# Editing a nanobody against toxin RelE

The target is toxin RelE from Actinomycetes.

Target sequence: MTYQVELTRAAKNALTDLLPEPVAIACWVFIRGPLAENPHRVGKPLRDRLEVRYSARRGEFRVIYRIFDERVVVRVIHMAHIAHRRDVYR

Starting nanobody, numbered sequentially along the chain: QVQLVESGGGLVQPGGSLRLSCAASGFTSSLDVINWVRQPPGKGLEWVSGIIVGNDYTTYADSVEGRFTIIRDNDKKMVYLQMTSLKTEDTAVYYCARESIYGTVFGLEGLDVEGQGTQVTVSS

Co-folded model of the target and the binder:
């Protein structure tokens, strides 16, 4: 079952302005593919008192999102660029 | 402001094939997505397939995966939907629509569906 994707303003800004373009494209591919196809399995739930959010990490990015099963929607809240020490030695 | 023009619809028997065309220009970002959506008779819009402009990554609704292929031709500024193994439930008006990363809403509700669409009728 493929979920419909929604982006918050913060998530859009990260994709367009904050992430380097190669990372932004990789993140968008993840969002439109694996995340939309299986949001329950590609990430882990966060311990948050107000609402259940999920975190998924792939390579140089982390995506924070919510799942609305009754609407078949995944809402991407924000994302972060992750720099690794091993990336320095490539 | 970007206008997408659909063509290639028609009447076809179950099991048949058809290729829809979308003349597509005016993209401002490698993150833009060209989508095919359809409206079956008496129903709302449903998403069919999408392609990311920057790297041609493709996505499909479960109901069409394995049967439909979205293709982008950079030289001709065209996006196609190659449909095979057509079923009666594929009968719909098909639209191509741009999903701009700078839009206010993403997903089906955020698609700018302005064209007349192209009718696909699958009938035995």

All structures and binding effects here come from calculation, not from experiment.

## Round 1: V33L/I52P/F106V

The starting design is the first reference. Its V33 rests against target W28 and R32, I52 against target W28 and V29, and F106 against target L7, K12 and W28. Editing all three gives a large predicted loss.

The variant has no reliable placement on the target. Proline may distort the binder's strand, and valine may underfill the space around position 106, but these effects cannot be separated.

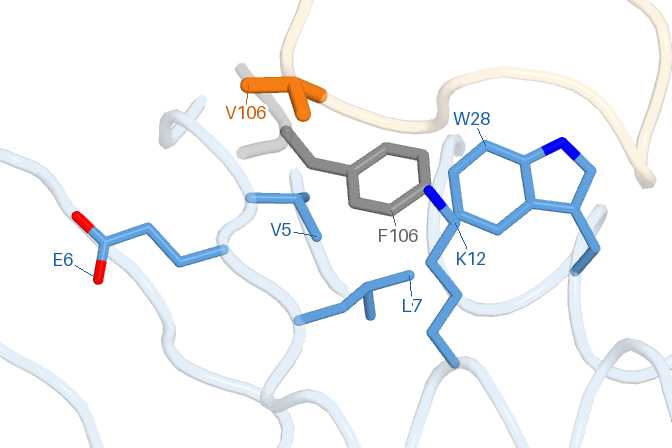
Binder edit F106V near target L7, K12 and W28, with the old side chain gray, the new one orange and target residues blue. Here and below, any dashes link polar atoms that lie close in one sampled model; the text follows the consensus of the predictions, so the two can differ.

## Round 2: V33Y

Binder V33, touching target W28 and R32, becomes tyrosine. The edit is predicted to be neutral, and the reference stands.

Y33 touches R32 but not W28. Binder N35 loses its hydrogen bond to target R32, while binder V105 and E109 gain contacts with target Q4. These changes may roughly cancel.

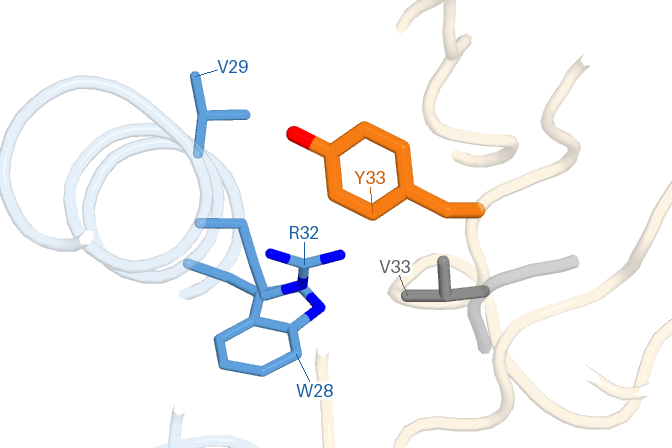
Binder edit V33Y with target W28, V29 and R32.

## Round 3: N55I/G107H

Binder N55 lies against target I25, and binder G107 grazes target Q4 and V5. With isoleucine and histidine in their places, predicted binding is weaker, so neither is kept.

The modelled complex is too uncertain to explain the loss. Replacing glycine adds bulk and restricts the backbone, but either edit could be responsible.

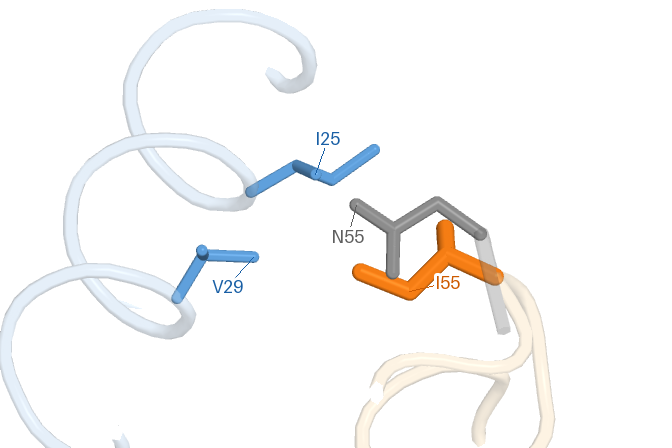
Binder edit N55I with target I25 and V29.

## Round 4: N35W/I101Y/L108N

In the reference, N35 hydrogen-bonds to target R32, I101 touches target T16, and L108 only brushes target Q4. The triple edit is strongly disfavored by the calculation and is dropped.

No dependable binding arrangement emerges. Tryptophan and tyrosine are both larger than the residues they replace, so crowding is one possible cause.

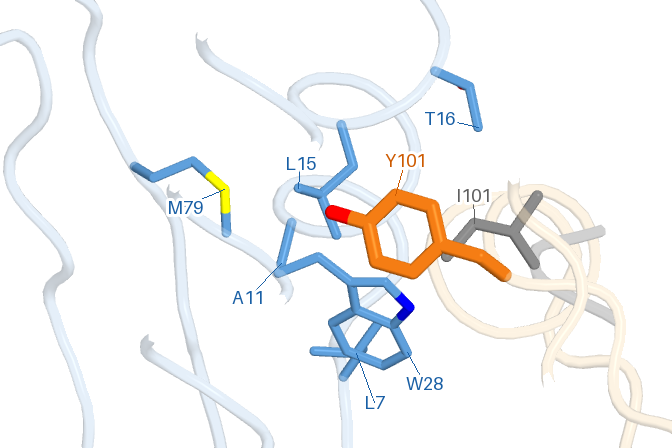
Binder edit I101Y, overlaid on the reference pose, near target L7, L15, T16 and W28.

## Round 5: S30H/I52F

Binder S30 hydrogen-bonds to target E21, and binder I52 sits against W28 and V29 on the same target helix. The pair of edits is predicted to be beneficial, making this the new reference.

H30 keeps the hydrogen bond and also leans on target E21 and I25. F52 retains W28 and V29 and reaches target R32. Elsewhere, binder L31, E99 and V105 gain packing against target T16, R32 and Q4, respectively. The rings probably cover more of the helix, though their separate contributions are unknown.

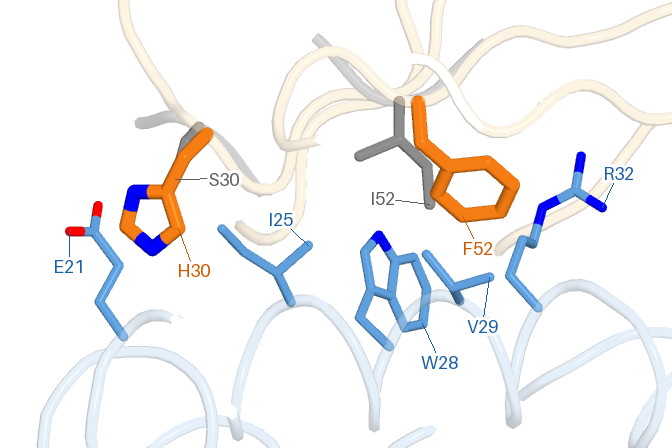
Binder edits S30H/I52F with target E21, I25, W28, V29 and R32.

## Round 6: F52I/I101Y

Binder F52, contacting target W28, V29 and R32, returns to isoleucine, while binder I101, contacting target T16 and W28, becomes tyrosine. The result is computed to be highly unfavorable, and the reference is unchanged.

The binder cannot be placed with confidence. Because the starting design accommodates I52, and I101Y also appears in round 4, suspicion falls on the tyrosine, although neither round isolates it.

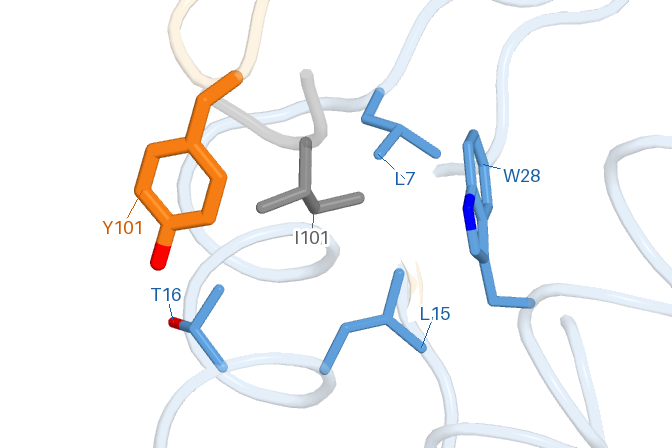
Binder edit I101Y, overlaid on the reference pose, with target L7, L15, T16 and W28.

## Round 7: L108P

Binder L108, which has no consistent target contact, becomes proline. The calculation favors this edit, and it joins the reference.

P108 rests against target T2, near the start of the target chain. Proline also restricts backbone rotation, so it may hold the binder's long third binding loop in a suitable shape.

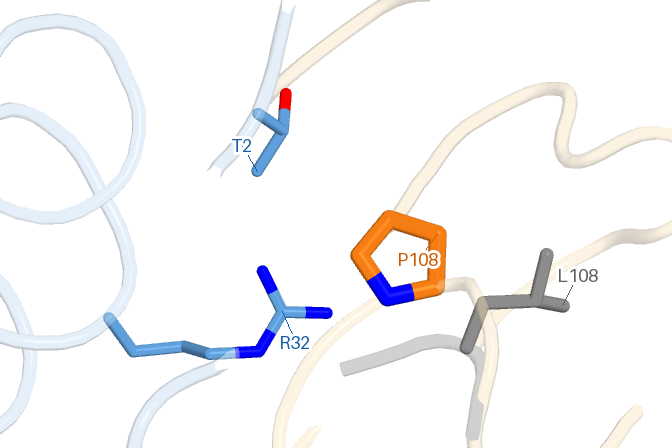
Binder edit L108P with target T2 and R32.

## Round 8: G54L

Leucine replaces binder G54, which is just within reach of target I25. Predicted binding is much weaker, so glycine stays.

There is no trustworthy pose to inspect. Leucine might seem a natural partner for I25, but this turn may lack room for it or need backbone angles that suit glycine.

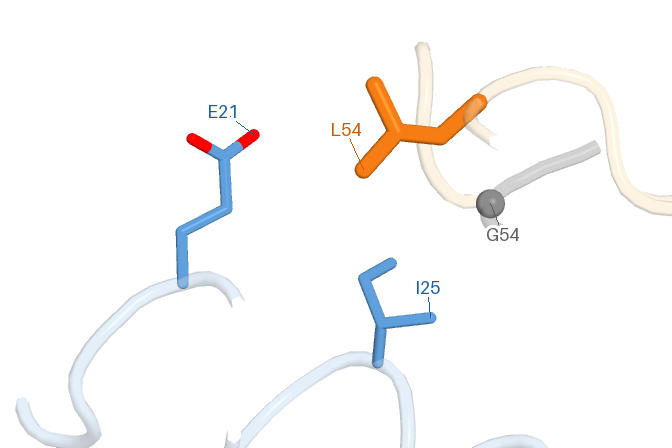
Binder edit G54L with target E21 and I25.

## Round 9: P108M

Binder P108, lying against target T2, becomes methionine. This is predicted to be deleterious, and proline is retained.

Like the earlier leucine, M108 finds no lasting contact. The comparison suggests that proline's compact shape or rigidity matters more here than hydrophobic bulk.

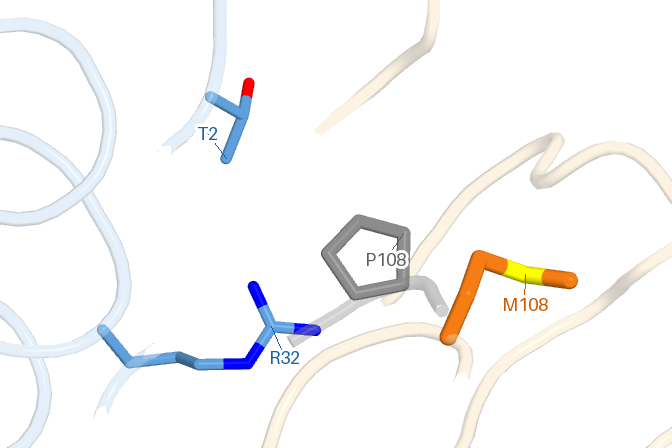
Binder edit P108M with target T2 and R32.

## Round 10: T104D

Binder T104, which makes no persistent target contact in the reference, becomes aspartate. The outcome is a predicted gain, and D104 is carried forward.

D104 has no regular partner either, so contacts do not explain the gain. Longer-range attraction to the positively charged target K12, or an effect on loop shape, is possible.

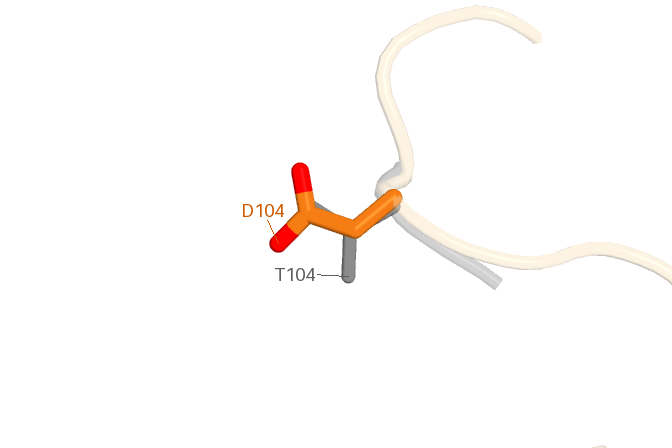
Binder edit T104D, with no target residue close enough to be drawn.

## Round 11: I101L

Binder I101 touches target T16 and W28. Swapping it for its isomer leucine is computed to be unfavorable, so isoleucine remains.

L101 keeps W28, trades T16 for target L15, and forms a backbone hydrogen bond to target K12. Neighboring binder Y102 also loses T16. Moving the side-chain branch seems enough to shift this part of the loop away from T16.

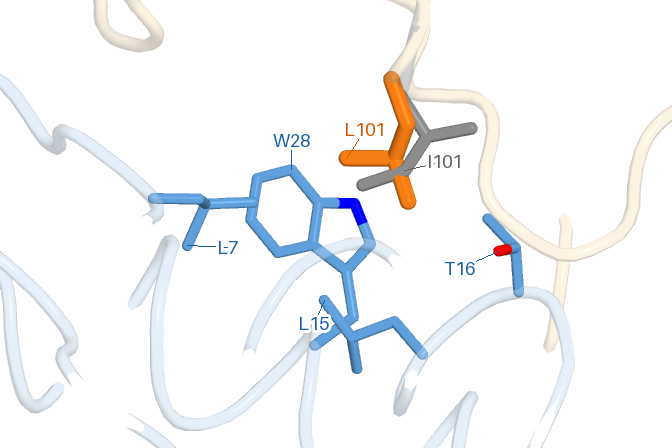
Binder edit I101L with target L7, L15, T16 and W28.

## Round 12: G107P

Proline replaces binder G107, which now makes only glancing contact with target R32. The predicted loss is large, and the edit is discarded.

P107 presses against R32, binder H30 gains a hydrogen bond to target E21, and binder I101 moves from target T16 to L7 and L15. However, binder V105 leaves target Q4, and binder F106 loses its backbone hydrogen bond with target V5. Proline probably bends the loop away from that target strand, a cost the new contacts do not repay.

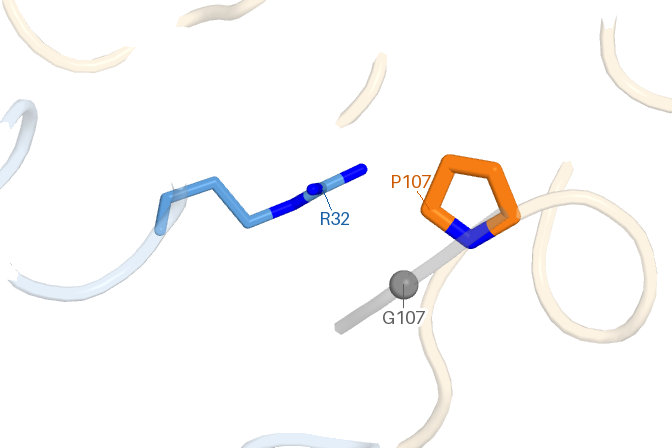
Binder edit G107P beside target R32, with the old binder overlaid on the new pose.

## Round 13: E99W/P108D

Binder E99 lies along target R32 and forms a salt bridge with it, while binder P108 touches target T2. Replacing both is predicted to be strongly deleterious, and the reference holds.

The variant's position on the target is unresolved. Tryptophan cannot form the salt bridge, and aspartate lacks proline's constraint, so either or both may matter.

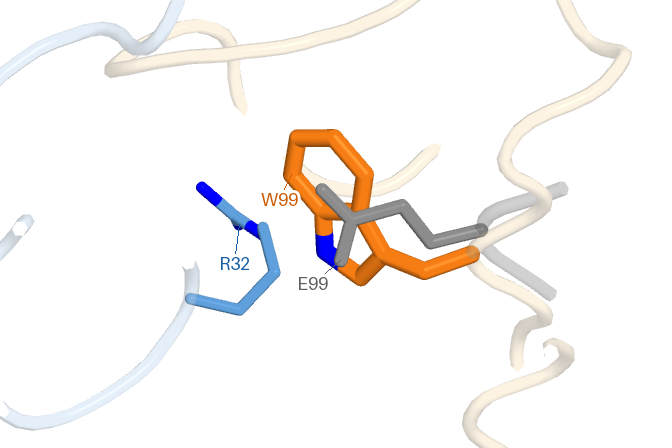
Binder edit E99W with target R32.

## Round 14: V33L/G103S/E109R

Binder V33 now only skims target W28 and R32, the backbone of binder G103 hydrogen-bonds to target K12, and binder E109 has no stable contact. Predicted binding is stronger with these edits, and all three enter the reference.

L33 meets R32, and S103 preserves the bond to K12. R109 lies against target Q4, bonds to it through its own backbone, and donates side-chain hydrogen bonds to the backbone of target R71 and V72. Arginine's reach and donor groups plausibly suit this site.

Along the helices, binder N55 gains target V29, and binder Y57 gains target G33 and E37, while binder H30 and L31 give up some packing.

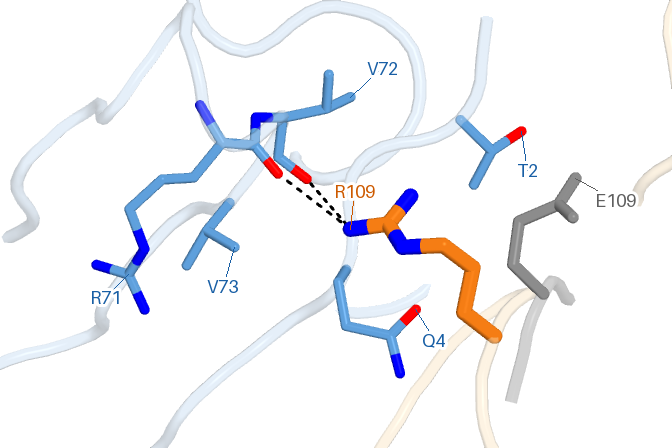
Binder edit E109R with target Q4, R71 and V72.

## Round 15: R109E

Binder R109, which engages target Q4, R71 and V72, returns to glutamate. The calculation disfavors the reversal, so arginine stays.

E109 scarcely reaches Q4, and its carboxylate cannot donate hydrogen bonds to backbone carbonyls. The new contacts of binder N55 and Y57 also vanish, although some earlier packing returns. This single edit supports a contribution from R109 to the preceding predicted gain.

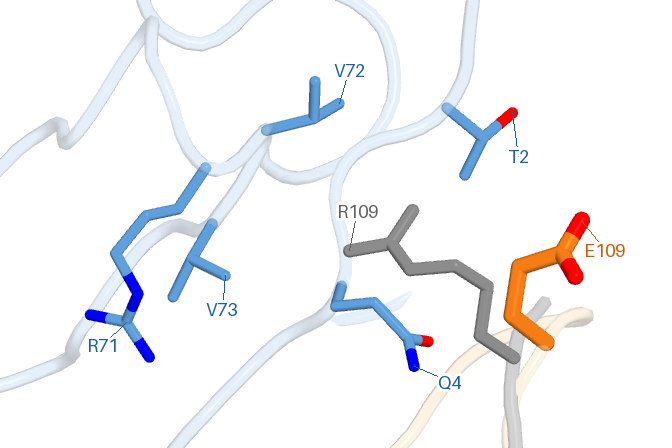
Binder edit R109E with target Q4, R71 and V72.

## Round 16: D104H/F106M

Binder D104 lightly contacts target K12. Binder F106 nestles among target V5, L7, K12 and W28, with its backbone bonded to target Q4 and V5. The double edit is computed to be very unfavorable and is not adopted.

H104 makes only marginal contacts. M106 keeps L7, W28 and the V5 bond, but loses the Q4 bond and the packing against V5 and K12. Flexible methionine may fill the site less well than a ring, though removing the charge of D104 could also contribute.

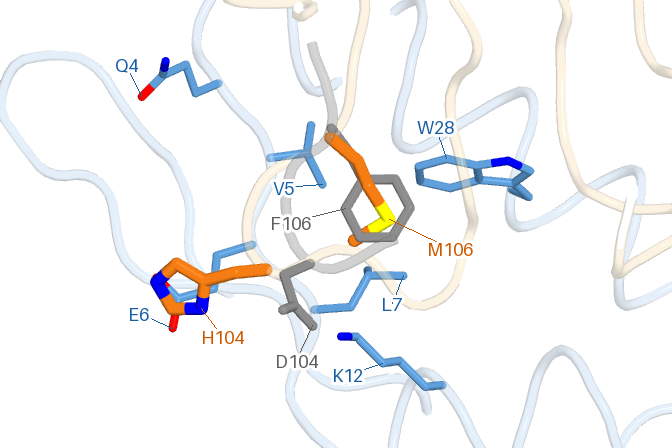
Binder edits D104H/F106M with target Q4, V5, L7, K12 and W28.

## Round 17: F106A

Alanine removes the ring of binder F106 from among target V5, L7, K12 and W28. Predicted binding is far weaker, and phenylalanine is kept.

A106 retains only the V5 backbone bond and contact with W28. Binder L31 also loses its hold on W28, despite some added packing elsewhere. The ring therefore appears to anchor the loop and help position the wider interface.

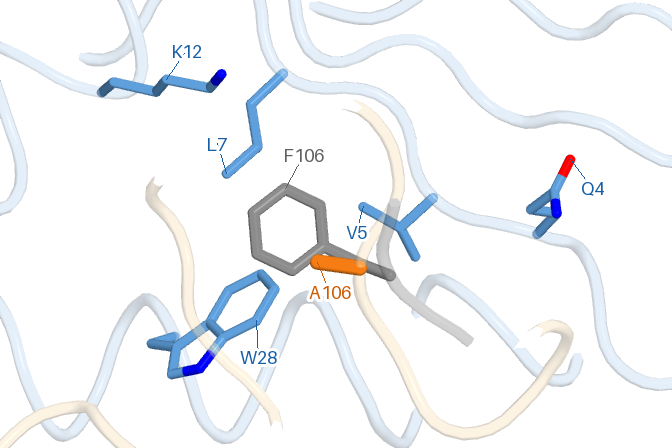
Binder edit F106A with target Q4, V5, L7, K12 and W28.

## The design carrying S30H/V33L/I52F/G103S/T104D/L108P/E109R

The best design is the reference from round 14, whose predicted binding is much stronger than that of the starting nanobody. Its interface is modelled with confidence.

Final sequence: QVQLVESGGGLVQPGGSLRLSCAASGFTSHLDLINWVRQPPGKGLEWVSGIFVGNDYTTYADSVEGRFTIIRDNDKKMVYLQMTSLKTEDTAVYYCARESIYSDVFGPRGLDVEGQGTQVTVSS

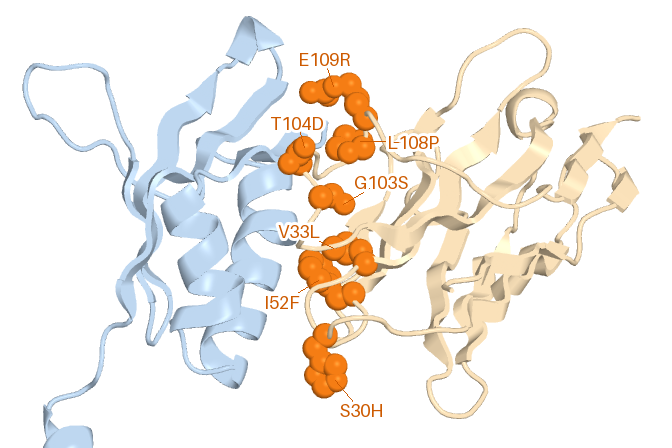
The whole final complex, with the target pale blue, the binder pale orange and side chains that differ from the start as orange spheres.

## What this target wants from a binder

On the target helix that carries I25, W28, V29 and R32, the predictions favor broad coverage by rings and aliphatic side chains, supplied by binder H30, L31, L33, F52 and Y57. Polar contacts complete this face, with binder E99 pairing with target R32 and binder Y57 bonding to target E37.

In the binder's long loop, they favor an aromatic ring at 106, bridging the target's strand and helices, and isoleucine at 101 against target T16 and W28. They also prefer aspartate at 104, proline at 108, and arginine at 109 to reach the backbone of target R71 and V72.

The calculations argue against shrinking binder F106, putting leucine at 54 or 101, or putting proline at 107. Tyrosine at 101 and tryptophan at 35 or 99 are suspect, though seen only alongside other edits. Overall, the favored designs add contacts while preserving the backbone pairing between binder F106 and target V5.